# Side-chain swaps in a minibinder against a THAP4-like barrel

The target was a THAP4-like heme-binding beta-barrel domain-containing protein from Chrysomelidae.

Target sequence: MASKTTKIADVVKPLSWLLGTWKSINACSVFPTMKEPVKYHELLTFSSIGDPFLIYNSLTWDEKNTKYMHVEGGHLRIMEDGCSVTLLTSQNFGICSVEDGKLENNSIQVDATIISHSKFCPKKVCGIRRCFCLNKEGKLEYKMCLQTEEVPLTEHLVVCYEKLNAKNKKKKC

Starting minibinder, 82 residues: GPVAELMSFGATKEDAEEFFKELGELVQEFADKEEFTDEDLEELLREQYRLARKYAKGNPFLQTQMQGEAMQAFLPIMDRLN

Predicted complex (target, then binder):
């Protein structure tokens, strides 16, 4: 018997394929202003407390497991039409965004329609596009494109994740 | 350190210290579990969100940073899932 806190709201059920914790298998940061691509690790979560949205969180650190943290948090909403989505985010480097788009099957694309910067943000971000897609092997694929004052909207993050769960053989504790 | 970092995002010293105290207790609660299930993972994600929201008091950058600190503290437990 599930408690009310374990149920998701009906309106967000089309997003159920995102629910869970996703650990990067292969995560790469690229951009024309970088000297070379950078591999990193990411833990990405979509969760629910029963409200009509999913809670979005992303934590990244470098490949050597030293402490370097880019953190994003936010809320993913979907309209009653079952396909119009909005991702609201804040990033710990001082950016908030409203990102609008569409769900088609198990694929979401959003583009930022509002981007706001705090005083401590070191660079102006002019555009964000995110694509999430569940592939046939059950892995989540993610691409994020970034636009700055110097660079048009260009691929920046490319990630493939596997879903973490207890059924997939856990380490003895 | 991490208290000072939360203060740079707008936390009072008192709230940052209480956040880490409660986070430590929460992490220990999950670490003490003999078996870590999918339901435990869902509860962990809900509880860290609620904890961060409690102390961020409507400041979205602070809430994001607090959730990041929480998820980092939980990483050793989550490694059990692979």
């Amino acid at each position: 018997m599930a408690s009310k806190t374990t149920k998701i709201a009906d309106v967000v059920k089309p997003l159920s394929w995102l629910l869970g914790t996703w650990k990067s298998i292969n995560a790469c940061s690229v951009f024309p202003t970088m000297k070379e691509p950078v591999k990193y690790h990411e833990l990405l979560t979509f969760s629910s407390i029963g409200d009509p949205f999913l809670i979005y969180n992303s934590l990244t650190w470098d490949e050597k497991n030293t402490k370097y943290m880019h953190v994003e948090g936010g809320h993913l909403r979907i309209m009653e039409d079952g396909c119009s989505v909005t991702l609201l985010t804040s990033q710990n480097f001082g950016i908030c965004s409203v990102e609008d788009g569409k769900l088609e099957n198990n694929s979401i694309q959003v583009d930022a329609t509002i981007i706001s910067h705090s005083k401590f943000c070191p660079k102006k971000v002019c555009g964000i596009r995110r694509c999430f897609c569940l592939n046939k092997e059950g892995k989540l694929e993610y691409k994020m494109c970034l636009q700055t004052e110097e660079v048009p909207l260009t691929e920046h993050l490319v990630v493939c994740y596997e879903k973490l769960n207890a059924k997939n053989k856990k380490k003895k504790c | 350190g991490p208290v000072a970092e939360l203060m740079s995002f707008g936390a009072t010293k008192e709230d940052a210290e209480e956040f880490f105290k409660e986070l430590g207790e929460l992490v220990q609660e999950f670490a003490d579990k003999e078996e870590f299930t999918d339901e435990d993972l869902e509860e962990l994600l809900r509880e860290q969100y609620r904890l961060a929201r409690k102390y961020a008091k409507g400041n979205p950058f602070l809430q994001t940073q607090m959730q990041g600190e929480a998820m980092q503290a939980f990483l050793p437990i989550m490694d059990r899932l692979n």

All the structures and binding outcomes here were predicted by computer, and none was measured.

## G68Y and M71Q

The first variant combined G68Y and M71Q in helix 4, and the predicted loss was large. The binder's Gly68 had only grazed the target, whereas tyrosine lay against target Val71 and Asn92. Glutamine, replacing the loosely engaged Met71, hydrogen-bonded to target Asn57. Despite these contacts, the binder shifted and lost hydrogen bonds to target Ser90 and Ala166, perhaps to make room for the ring.

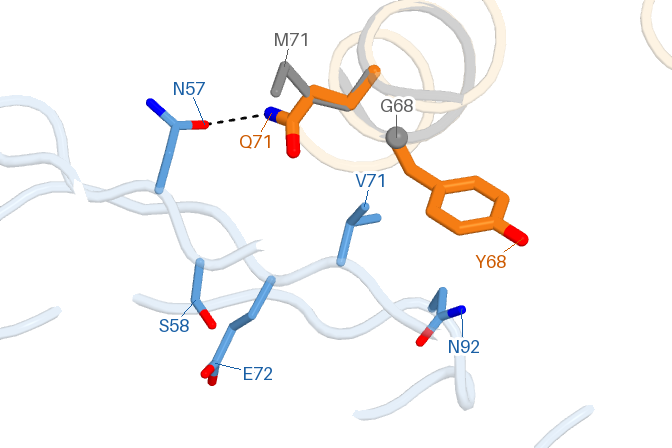
G68Y and M71Q near target Asn57, Val71 and Asn92, with the old binder overlaid on the new pose, old side chains gray, new ones orange and target residues blue. Each close-up shows one of several predicted models, with close polar atoms joined by dashes; the text follows the consensus of the predictions, so the two can differ.

## L75V

L75V, further along helix 4, was predicted to be neutral. Leucine had rested on target Leu59, while the shorter valine found no lasting partner. That contact was apparently dispensable.

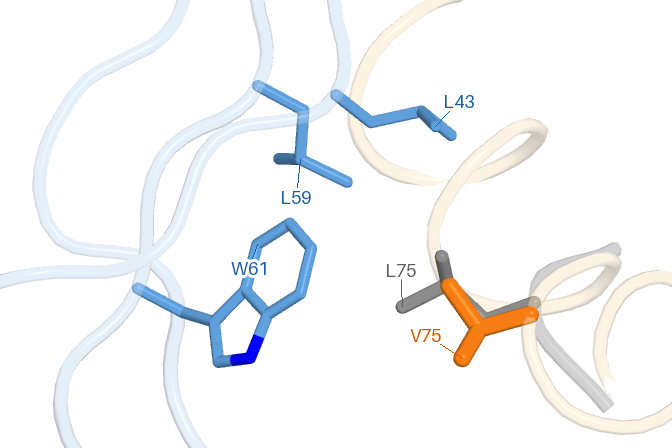
L75V beside target Leu43, Leu59 and Trp61.

## F61I

F61I, near the start of helix 4, brought a large predicted gain and was carried forward. Phenylalanine had covered target Ser90, Gly94, Ile95 and Cys96. Isoleucine, still hydrophobic but smaller, kept only Gly94 and Cys96. The binder also shifted, bringing its Leu41 against target Leu43 and Leu164. The local contacts did not explain the gain, which may have come from this repositioning.

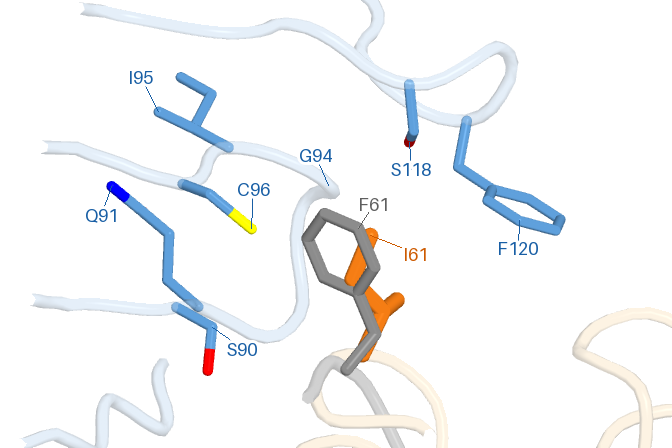
F61I among target Ser90, Gly94, Ile95 and Cys96.

## Q67Y and G68R

With Q67Y and G68R in helix 4, predicted binding was far weaker than for the best design so far. Binder Gln67 had hydrogen-bonded to target Asn57, and Gly68 had brushed target Tyr68 and Val71. The variant could not be placed reliably, so crowding by the larger side chains remained a guess.

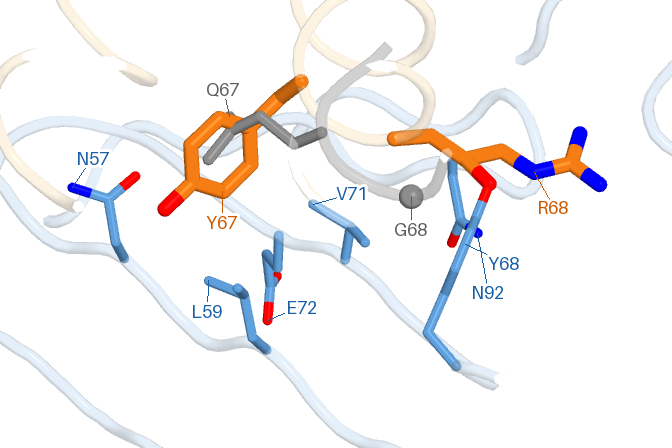
Q67Y and G68R with target Asn57, Tyr68 and Val71.

## D38V

D38V, in helix 3, ranked far worse. Aspartate had touched target Leu164 and Asn165 and hydrogen-bonded to the latter's backbone. Valine kept only Leu164, and the binder sat differently. A nonpolar side chain cannot make that bond, which may have helped anchor the helix.

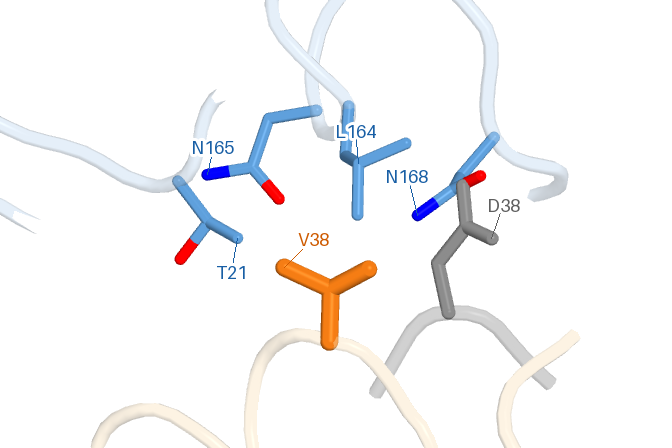
D38V near target Leu164 and Asn165.

## F9Y and Y49F

Pairing F9Y in helix 1 with Y49F in helix 3 left predicted binding about the same. Either ring at position 9 leaned on target Phe120. At position 49, phenylalanine settled against target Ile55 and Asn57, which tyrosine had only skimmed, while binder Glu42 lost its hydrogen bond to target Thr21.

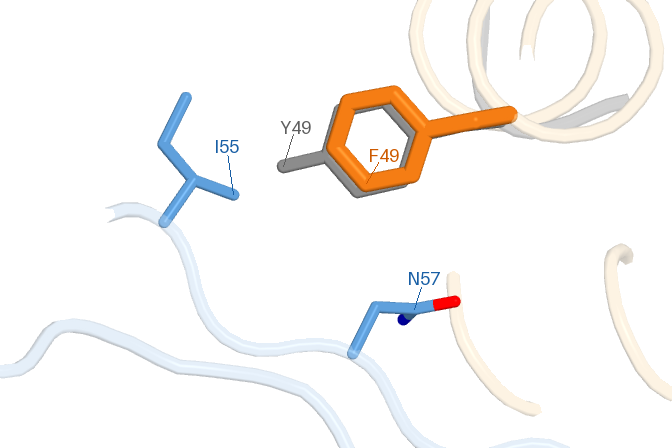
Y49F beside target Ile55 and Asn57.

## Y49F

On its own, Y49F was also predicted to be neutral. Phenylalanine lay against target Ile55, and the bond from binder Glu42 to target Thr21 again disappeared. The hydroxyl seemed to matter little in this pose, and Tyr49 stayed in the design.

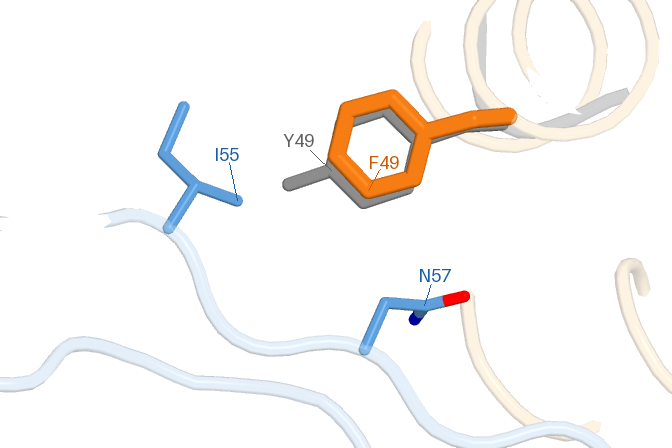
Y49F with target Ile55 and Asn57.

## M78Y and R80S

The predicted effect of M78Y with R80S, at the end of helix 4, was positive, and this variant, still carrying F61I, became the best design so far. Methionine had contacted target Trp61. In the new pose, tyrosine spanned target Thr21, Leu43 and Leu164, a largely nonpolar patch that plausibly suited a broad ring. Position 80 had no persistent target contact before or after. That pointed toward the tyrosine, but neither swap was tested alone.

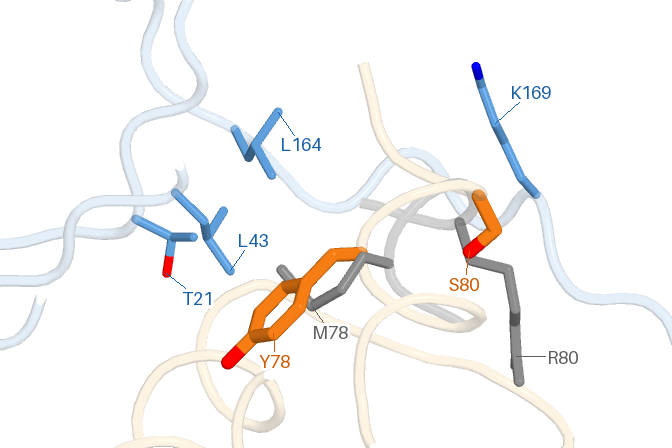
M78Y and R80S with target Thr21, Leu43 and Leu164, the old binder overlaid on the new pose.

## R50L and I61F

R50L in helix 3, together with the reversal I61F, ranked level with the best design so far. Arginine and leucine alike made only glancing contact with target Ile49. Phenylalanine regained target Ser90 and Ile95, and binder Pro60 and Thr64 formed hydrogen bonds to Ser90. Isoleucine's earlier advantage therefore seemed to depend on the rest of the binder.

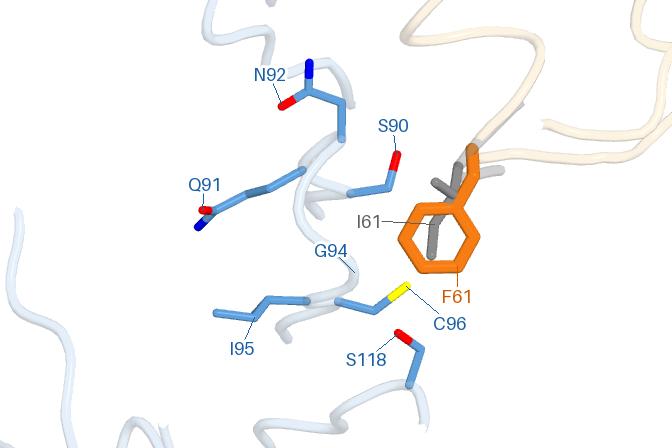
I61F among target Ser90, Gly94, Ile95 and Cys96.

## T37I and Q65S

T37I, in the loop before helix 3, and Q65S, in helix 4, together produced a large predicted loss. Threonine had lightly touched target Ala166, whereas isoleucine met target Lys169. Glutamine had hydrogen-bonded to target Asn92, which the shorter serine scarcely reached. The binder shifted, and its Asp38 lost the bond to the target's Ala166 backbone. Either swap could have been responsible.

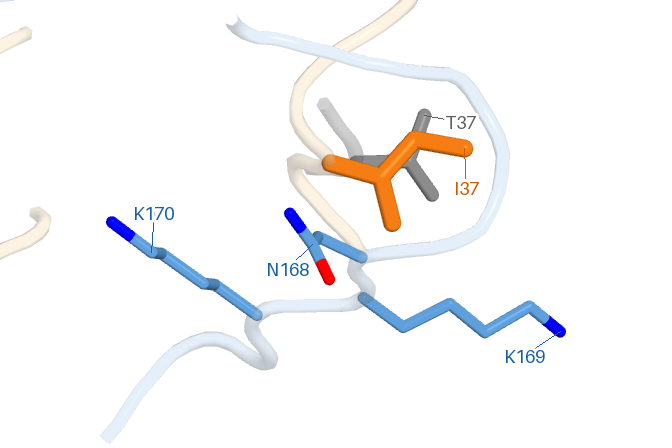
T37I near target Asn168, Lys169 and Lys170, the old binder overlaid on the new pose.

## I61N and Y78F

I61N with Y78F, at opposite ends of helix 4, was predicted to be strongly deleterious. Asparagine traded isoleucine's packing against target Gly94 and Cys96 for a hydrogen bond to target Ser90. In an altered pose, phenylalanine left the target's Thr21, Leu43 and Leu164 for Trp61. Giving up both patches probably outweighed the new contacts, though each swap's share was unknown.

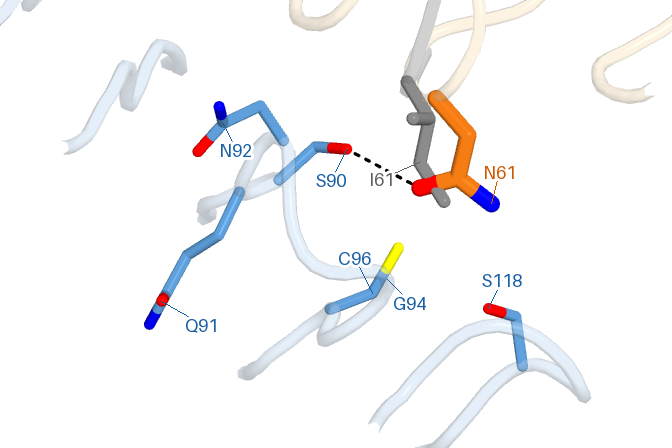
I61N beside target Ser90, Gly94 and Cys96.

## T64I

T64I, in helix 4, had a negative predicted effect. Threonine had nestled against target Val71, Glu72 and Ser90, hydrogen-bonding to the Ser90 backbone. Isoleucine kept Val71 and Glu72 and added target Gly73, but had no hydroxyl for that bond. Binder Ile61 also came away from target Gly94 and Cys96, suggesting that threonine had helped seat this end of the helix.

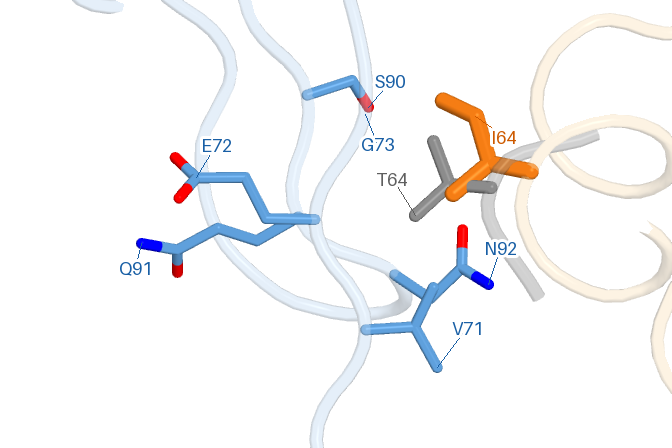
T64I among target Val71, Glu72, Gly73 and Ser90.

## F9Y and Q67V

F9Y with Q67V made no appreciable difference to predicted binding. Tyrosine kept the contact with target Asn92, hydrogen-bonded to its backbone and reached target Phe120. Valine lay against target Asn57, as glutamine had. Losses elsewhere, including the bond from binder Arg46 to target Thr6, may have offset the additions.

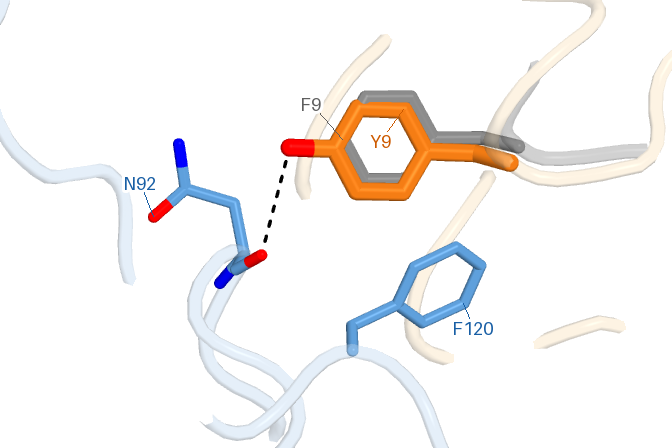
F9Y beside target Asn92 and Phe120.

## I61F

Taken alone, I61F was predicted to be neutral. The ring kept target Gly94 and exchanged Cys96 for Ser90, Gln91 and Ile95, while binder Gln65 lost its bond to target Asn92. With M78Y and R80S in place, either hydrophobic side chain apparently served, and isoleucine was retained.

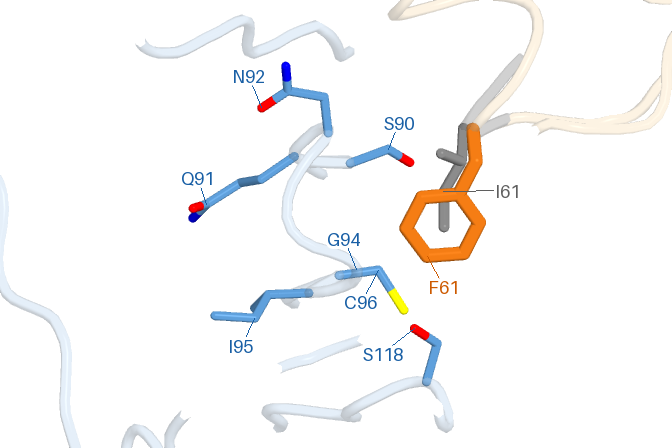
I61F with target Ser90, Gln91, Gly94 and Ile95.

## D38E

D38E ranked about the same as the best design so far. The longer glutamate touched target Asn165 and Ala166 and preserved aspartate's hydrogen bond to the Ala166 backbone. Set beside the earlier valine, this suggested that a hydrogen-bonding carboxylate mattered more than side-chain length.

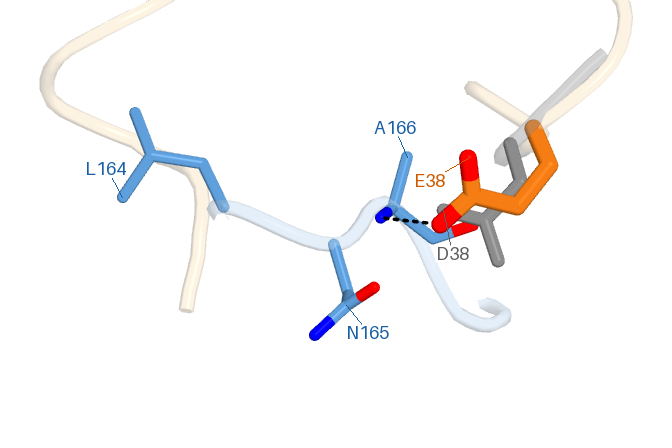
D38E near target Leu164, Asn165 and Ala166.

## G68W and N82W

G68W in helix 4 and N82W at the binder's C-terminus made predicted binding much weaker. Trp68 pressed on target Leu59 and Val71, which glycine had merely brushed, and position 82 moved from target Lys167 to Lys23 and Leu164. Binder Thr64 and Gln65 lost their hydrogen bonds to target Ser90 and Asn92. Bulk at position 68 may have pried these neighbors away, although it was never tested alone.

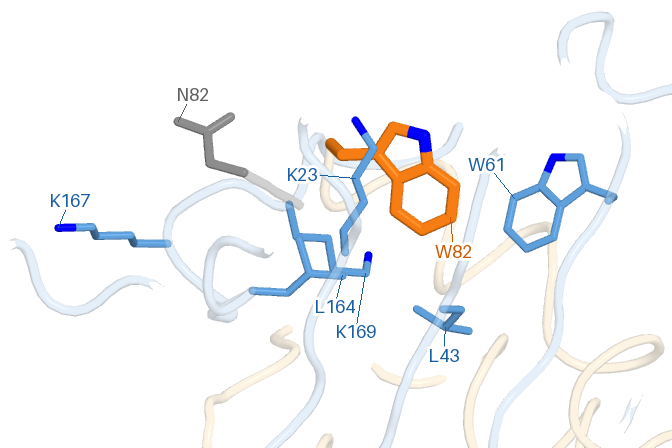
N82W with target Lys23, Leu164 and Lys167.

## The design with F61I, M78Y and R80S

The best design overall carried F61I, M78Y and R80S. It ranked far better than the start, and its interface was predicted with confidence.

Final sequence: GPVAELMSFGATKEDAEEFFKELGELVQEFADKEEFTDEDLEELLREQYRLARKYAKGNPILQTQMQGEAMQAFLPIYDSLN

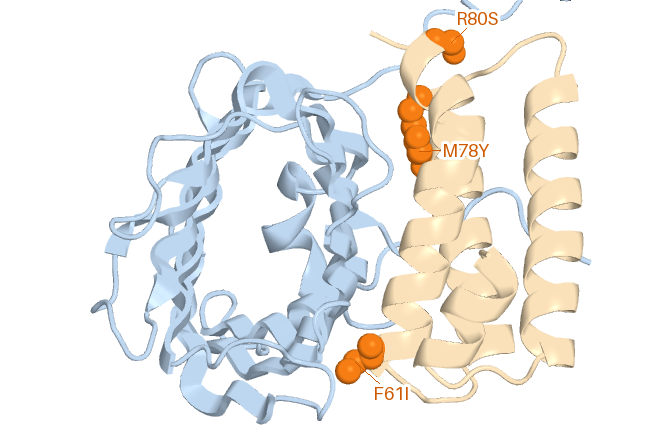
The whole final complex, with the target pale blue, the binder pale orange and the side chains from F61I, M78Y and R80S as orange spheres.

So what did this target want from a binder? The predictions favored a helix 4 with packing at both ends. Position 61 suited a hydrophobic side chain near target Gly94 and Cys96, either isoleucine or, in the final background, phenylalanine. Tyr78, introduced alongside Ser80, covered target Thr21, Leu43 and Leu164. Between those ends, binder Met71 lay across target Leu43, Asn57, Ser58 and Leu59.

The predictions also favored polar anchors to the target's backbone: aspartate or glutamate at position 38 for Ala166, and threonine at 64 for Ser90. Binder Gln65 bonded to target Asn92, though I61F lost that bond without a net cost. The binder's Leu45, Arg46 and Tyr49 extended the interface along helix 3, and its Asp79 formed a salt bridge with target Lys23. Positions 9 and 49 accepted phenylalanine or tyrosine.

The clearest swaps to avoid were nonpolar replacements at binder positions 38 and 64. On the weaker evidence of paired swaps, the predictions also favored keeping position 61 nonpolar and leaving glycine at 68, since every variant with a large side chain there ranked far worse.